# Reading the interface between a minibinder and a HocA family protein

The target is an immunity 26/phosphotriesterase HocA family protein from the Sinorhizobium/Ensifer group.

Target sequence, possibly one domain of the protein: MAKKQALTGDFVEIKLKEGVYCFARVLREPYFAFYDACSEDTQEVEELAARTVMFKLAVMNRALGSGRWRVIGHRPLEEELQLPIKTFRQDAISRKLYVYVDGQERPATREECEGLERAAVWDPEHVEDRLRDHYAGVPNKWTESLKLKADAKVAPTPQ

Starting minibinder, 84 residues: SKEDDIEIEITPADVPLFFAKMSVEKQDKFFDYMISRMDKAYGLSEEEKEKIRKALRKLRENPGSLEEVEVGGRKLKLTLHYFN

Every structure and every change in binding described here is a computed prediction, not a measurement.

## The first strand, its adjoining loop and the first helix

Step 1 changes P to I at position 12, in the loop after the binder's first strand. Modeling suggests that the binder loses much of its affinity. P12 rests against target L146, whereas the variant has no reliable placement on the target. Isoleucine is also nonpolar, so the missing ingredient may be proline's compact ring and its restraint of the backbone.

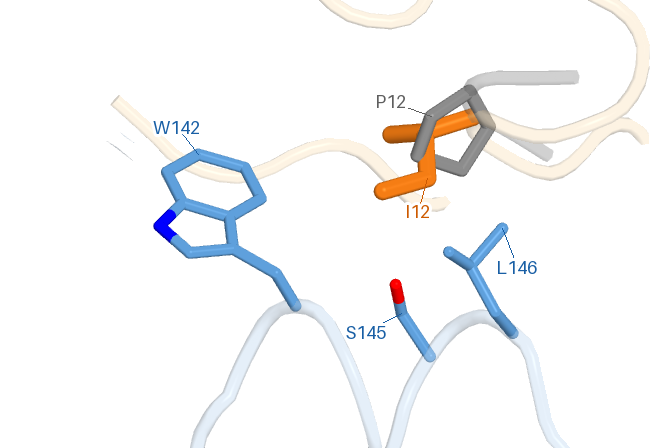
P to I at position 12, with the old side chain in gray, the new one in orange, and target W142, S145 and L146 in blue. Here and below, any dashes link polar atoms that lie close in one sampled model; the description keeps to bonds found in a majority of the models.

Step 2 changes I to Y at position 8, in the first strand. Taken alone, this variant is predicted to bind far less tightly than the running best, still the starting design. I8 makes a hydrophobic contact with target I93, and with tyrosine no convincing complex emerges. A large ring with a polar tip probably fits poorly here.

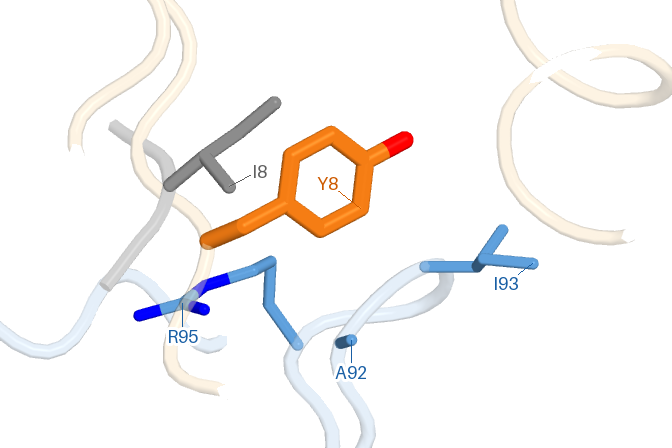
I to Y at position 8, beside target A92, I93 and R95.

Step 3 looks at R to F at position 37, in the first helix, and the predicted binding verdict is strongly unfavorable. R37 does two jobs, forming a salt bridge with target D91 and lying against target I93. Phenylalanine offers nonpolar surface but no charge, which may explain why the variant cannot be placed with confidence.

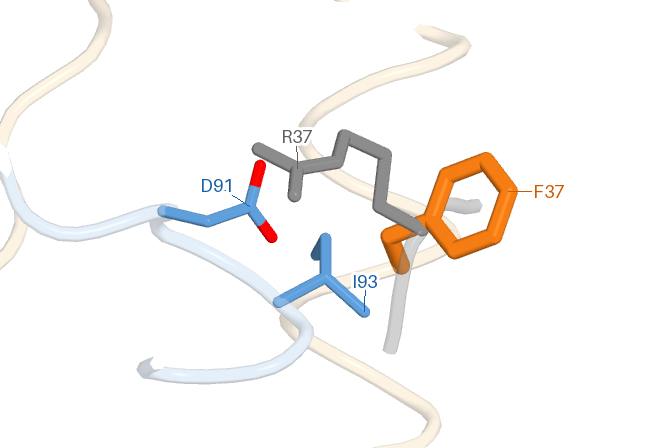
R to F at position 37, with target D91 and I93.

Step 4 changes T to F at loop position 11. The computed effect on binding, judged against the running best, is an improvement. Threonine only grazes target R118, S145 and L146, while the larger ring settles against R118 and L146, plausibly burying more surface. Binder E7 and E9 also close in on target R95, with E7 gaining a salt bridge, although binder A13 loses target R118. F11 is carried forward.

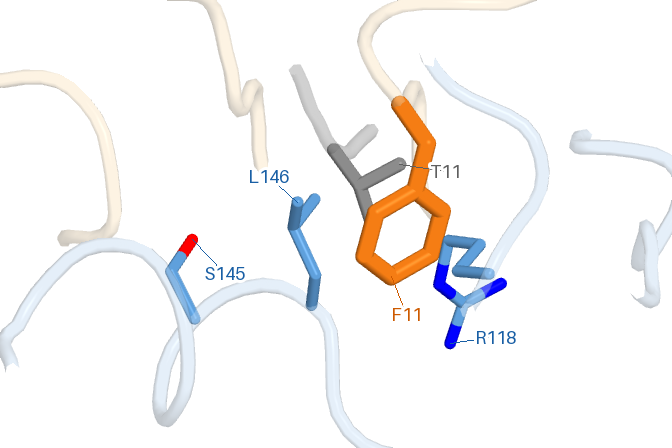
T to F at position 11, near target R118, S145 and L146.

Step 5 changes P to D at position 12. Benchmarked against the running best, the variant ranks far lower for predicted binding. Aspartate gives up the contact with target L146 and finds no lasting partner. The binder shifts: its D14 meets target R89, but E7 leaves target R95 and E9 loses its backbone hydrogen bond to target A92. Two very different replacements now suggest that proline's shape matters.

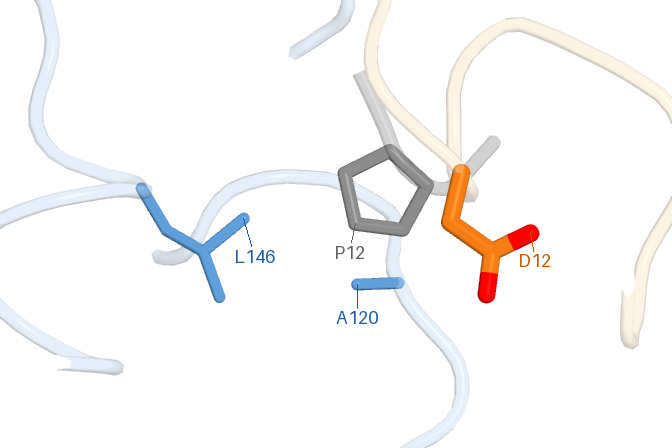
P to D at position 12, with target A120 and L146.

## Polar contacts along the first and third strands

Step 6 changes H to G at position 81, in the third strand, and modeling suggests a large loss of affinity. H81 lies against target S145 and hydrogen bonds to it, while the variant has no dependable bound arrangement. Glycine removes the side chain and also tends to destabilize strands, so either effect could contribute.

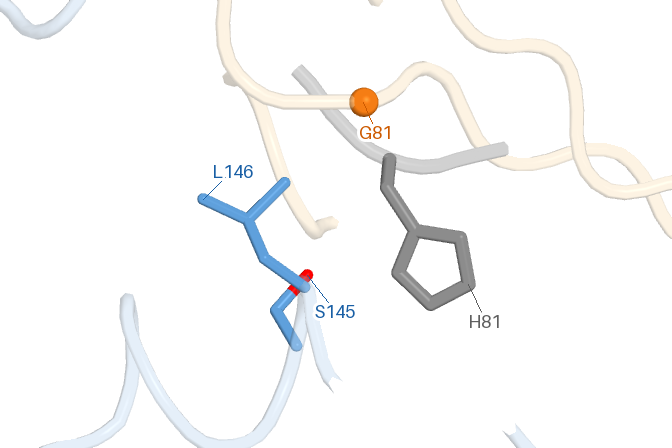
H to G at position 81, beside target S145 and L146.

Step 7 combines E to D at position 9, in the first strand, with T to E at position 79, in the third. This variant is expected to bind less tightly than the running best. D9 keeps a salt bridge to target R95 and adds one to target K149, but lacks the backbone hydrogen bond to target A92. Position 79, previously unengaged, also pairs with K149, while binder E7 no longer lies against R95. Extra salt bridges evidently do not guarantee a gain, though neither mutation can be blamed alone.

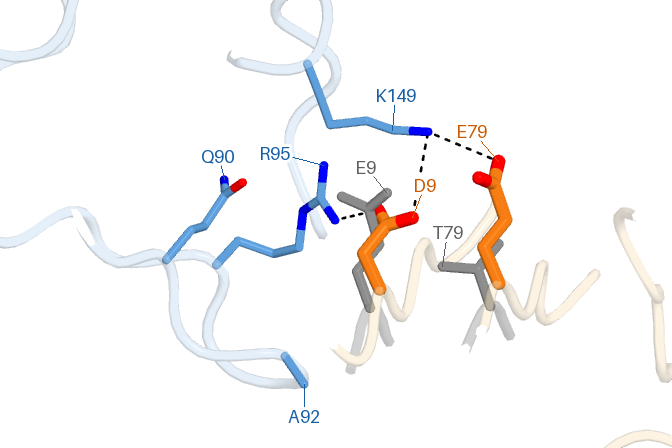
E to D at position 9 and T to E at position 79, with target Q90, A92, R95 and K149.

Step 8 pairs E to D at position 9 with S to K at loop position 65, and the predicted binding verdict is strongly unfavorable. D9 retains the salt bridge to target R95 but loses the bond to target A92, and neither residue at 65 holds a target contact. The binder moves, bringing its L17 to target V121 and its K21 to target D123. These gains apparently cannot offset the losses, which include E7's hold on R95 and H81's hydrogen bond to target S145.

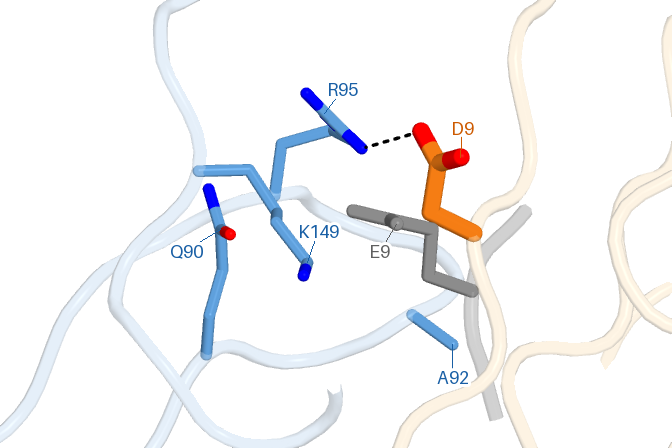
E to D at position 9, among target Q90, A92, R95 and K149.

Step 9 changes E to K at position 9 and Y to F at position 82, in the C-terminal loop. The computed effect on binding is a large reduction. Y82 only brushes target W142, whereas E9 engages target A92 and R95. The variant has no trustworthy placement. Putting a positive charge near target R95 and K149 is a plausible cause, but the pair does not isolate it.

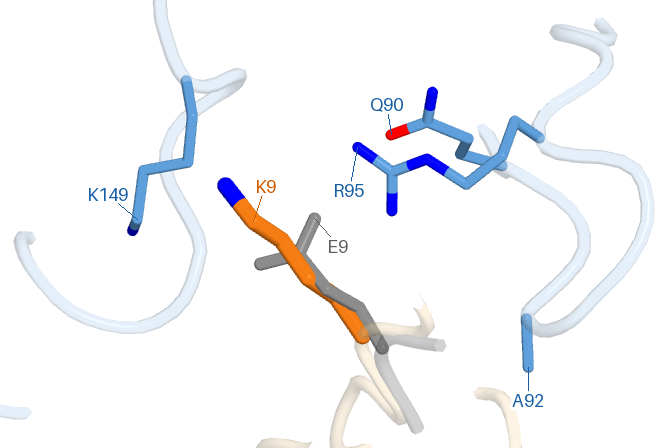
E to K at position 9, with the variant overlaid on the earlier design's pose near target Q90, A92, R95 and K149.

Step 10 changes F back to T at position 11 and T to E at position 79. Against the running best, this variant ranks higher for predicted binding. T11 again only skims target R118, S145 and L146, and E79 makes a new salt bridge to target K149. Binder P12 gains target S145 and binder A13 gains target R118 and A120, while the extra contacts with target R95 from step 4 disappear.

This new running best differs from the start only by E79, so that mutation appears helpful in the original background, perhaps because its long acidic side chain reaches the lysine.

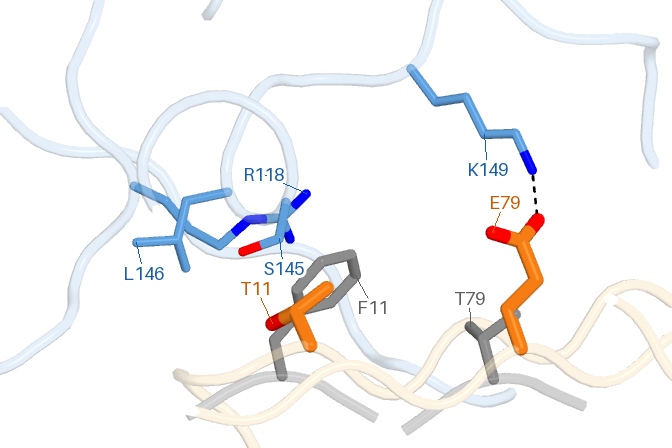
F to T at position 11 and T to E at position 79, with target R118, S145, L146 and K149.

## The C-terminal loop and the rim around target I93

Step 11 changes T to Y at position 11, A to Q at position 41 in the first helix, and F to V at position 83 in the C-terminal loop. Modeling suggests that the binder loses affinity. Y11 leans on target R118 and L146, and Q41 on target I93, where the old residues made only light contact. V83 keeps target W122, W142 and L146 and makes backbone hydrogen bonds to target D123 and H126, but the ring's packing against H126 is gone. That loss may matter, although all three mutations share the result.

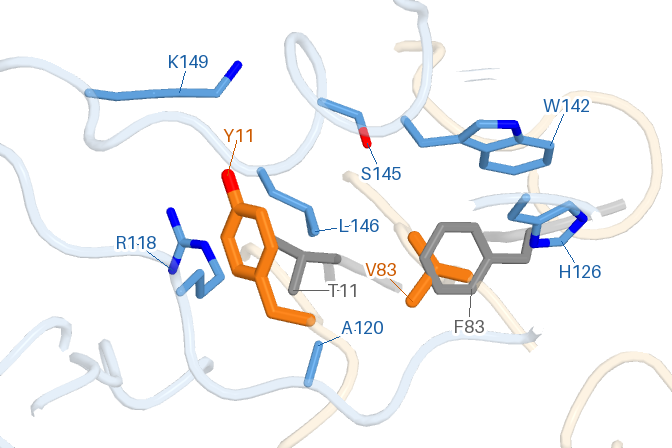
F to V at position 83 and T to Y at position 11, with target R118, A120, H126, W142, S145, L146 and K149.

Step 12 changes A to H at position 41 and R to H at position 74, in the third strand. The variant is predicted to bind far less tightly than the running best. Where alanine hardly reaches target I93, H41 presses against both I93 and its neighbor S94. Position 74 has no stable target contact in either form. These contacts do not explain the drop.

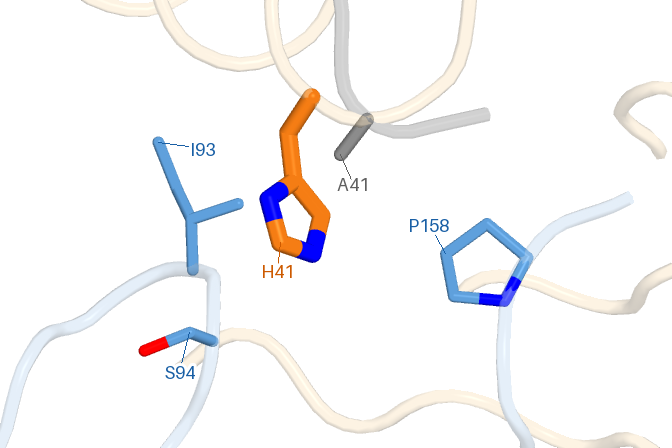
A to H at position 41, near target I93, S94 and P158.

Step 13 looks at E to G at position 7, in the first strand, with F to P at position 83, and the predicted binding verdict is strongly unfavorable. E7 has only glancing contacts, but F83 nestles against target W122, H126, W142 and L146. No reliable complex emerges. Losing the aromatic ring, constraining the tail and loosening the strand are all possible causes.

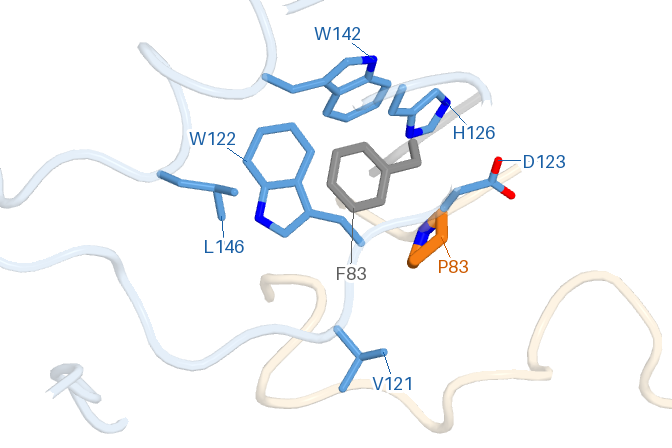
F to P at position 83, with target V121, W122, D123, H126, W142 and L146.

Step 14 changes D to Q at loop position 14, R to K at position 74, and N to T at position 84, the C terminus. The computed effect on binding is a large reduction. In the running best, D14 lightly touches target Q90 and A92, R74 has no steady partner, and N84 makes a backbone hydrogen bond to target H126. The variant's placement is uncertain, and the old contacts do not reveal why such modest substitutions cost so much.

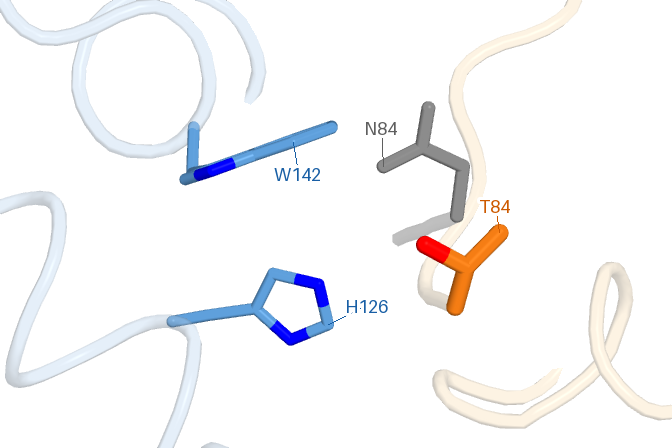
N to T at position 84, with the variant overlaid on the earlier design's pose beside target H126 and W142.

Step 15 changes T to V at position 11, A to S at position 41, and F to S at position 83. Benchmarked against the running best, the variant ranks far lower for predicted binding, with no credible bound arrangement. T11 and A41 make only marginal contacts, so suspicion falls on position 83, where a small polar serine is a poor match for the target's tryptophans. Every variant lacking F83 fares worse, but each also carries other mutations.

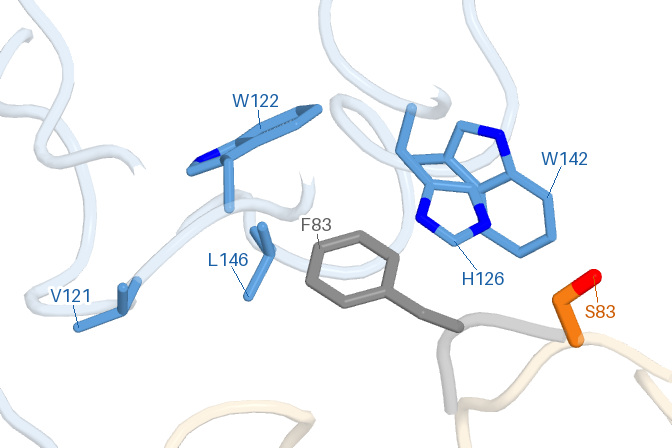
F to S at position 83, with the variant overlaid on the earlier design's pose near target V121, W122, H126, W142 and L146.

## Outlying positions and the first strand

Step 16 changes E to S at position 47, in the second helix. Modeling suggests that the binder retains about the same affinity. Neither side chain has a lasting contact with the target, which fits a neutral result. The running best keeps E47.

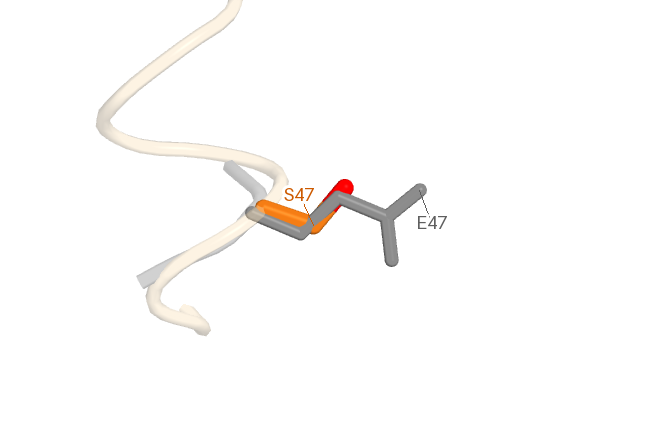
E to S at position 47, with no target residue close enough to be drawn.

Step 17 changes E to D at position 9, F to G at loop position 18, and S to K at position 65. This variant is predicted to bind more tightly than the running best. D9 trades the backbone bond to target A92 and the salt bridge to target R95 for a salt bridge to target K149. G18 gives up phenylalanine's contact with target M60, and position 65 remains unengaged.

The contacts do not readily explain the gain. D9 and K65 fare badly in step 8, so their effect seems to depend on the context, which now includes G18, T11 and E79. All three mutations are carried forward.

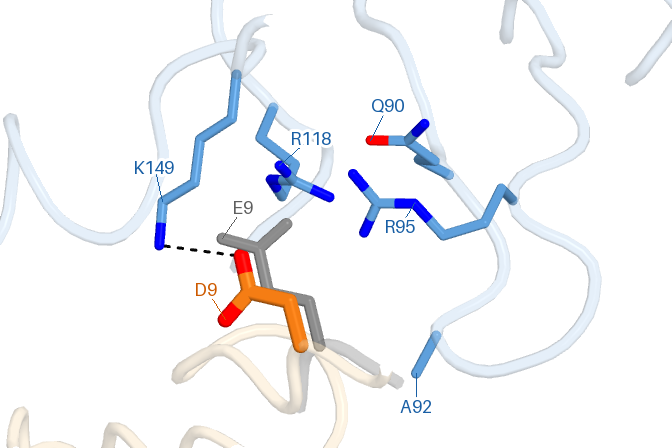
E to D at position 9, with target Q90, A92, R95, R118 and K149.

Step 18 changes E to Q at position 7, D to Q at position 9, and T to Q at position 11. The predicted binding verdict is strongly unfavorable. Q7 contacts target R95 in place of target A152. Q9 regains the backbone bond to target A92 and rests on R95, but loses the salt bridge to target K149. Q11 reaches target R118 and hydrogen bonds to the backbone of target S145, while binder A13 loses target R118 and A120. Removing two negative charges beside a basic patch may outweigh the added hydrogen bonds.

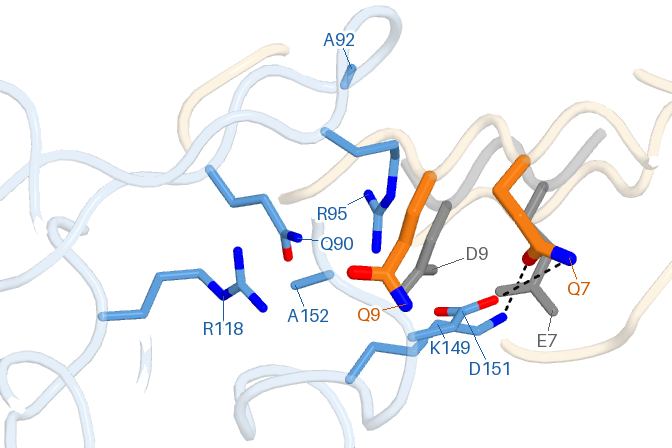
D to Q at position 9 and E to Q at position 7, with target Q90, A92, R95, R118, K149, D151 and A152.

## The interface as a whole

The overall best design comes from step 17. Relative to the start, it carries E to D at position 9, F to G at position 18, S to K at position 65, and T to E at position 79. Its predicted binding is far better than the start's, and its interface is modeled with confidence. Binder L17 now covers target M60, while E79's salt bridge is not among the main contacts of this complex.

Final sequence: SKEDDIEIDITPADVPLGFAKMSVEKQDKFFDYMISRMDKAYGLSEEEKEKIRKALRKLRENPGKLEEVEVGGRKLKLELHYFN

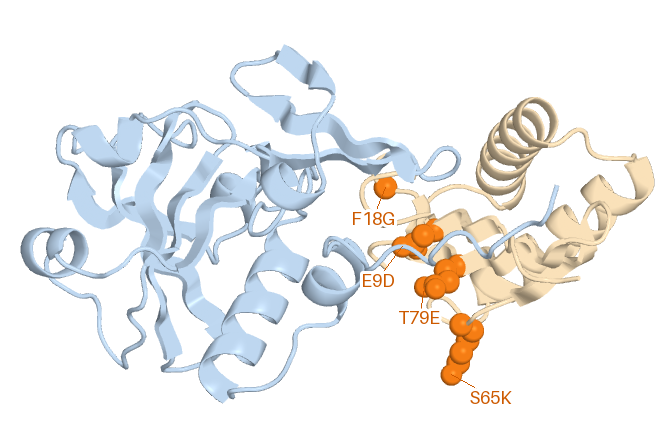
The whole final complex, with the target in pale blue, the binder in pale orange, and side chains that differ from the start as orange spheres.

The predictions favor a binder that covers two largely nonpolar sites. Around target I93, it uses nonpolar I8, M34 and M38, together with R37, whose charge pairs with target D91. Across target W122, H126, W142, S145 and L146, it uses a rigid proline at 12, a histidine at 81 and an aromatic ring at 83, supported by N84. Small A13 sits against target R118 and A120. Single mutations support the choices at 8, 12, 37 and 81, while the case for F83 rests on combined mutations, and the methionines are untested.

Near target R95 and K149, the predictions favor acidic side chains at binder positions 9 and 79, with the choice of D or E at 9 depending on context. They disfavor aromatic replacements at 8 and 37, the loss of P12 or H81, and the tested combinations that enlarge A41, replace F83 or remove the negative charge at 9. Added contacts alone are a poor guide, so each mutation is best judged within the design that carries it.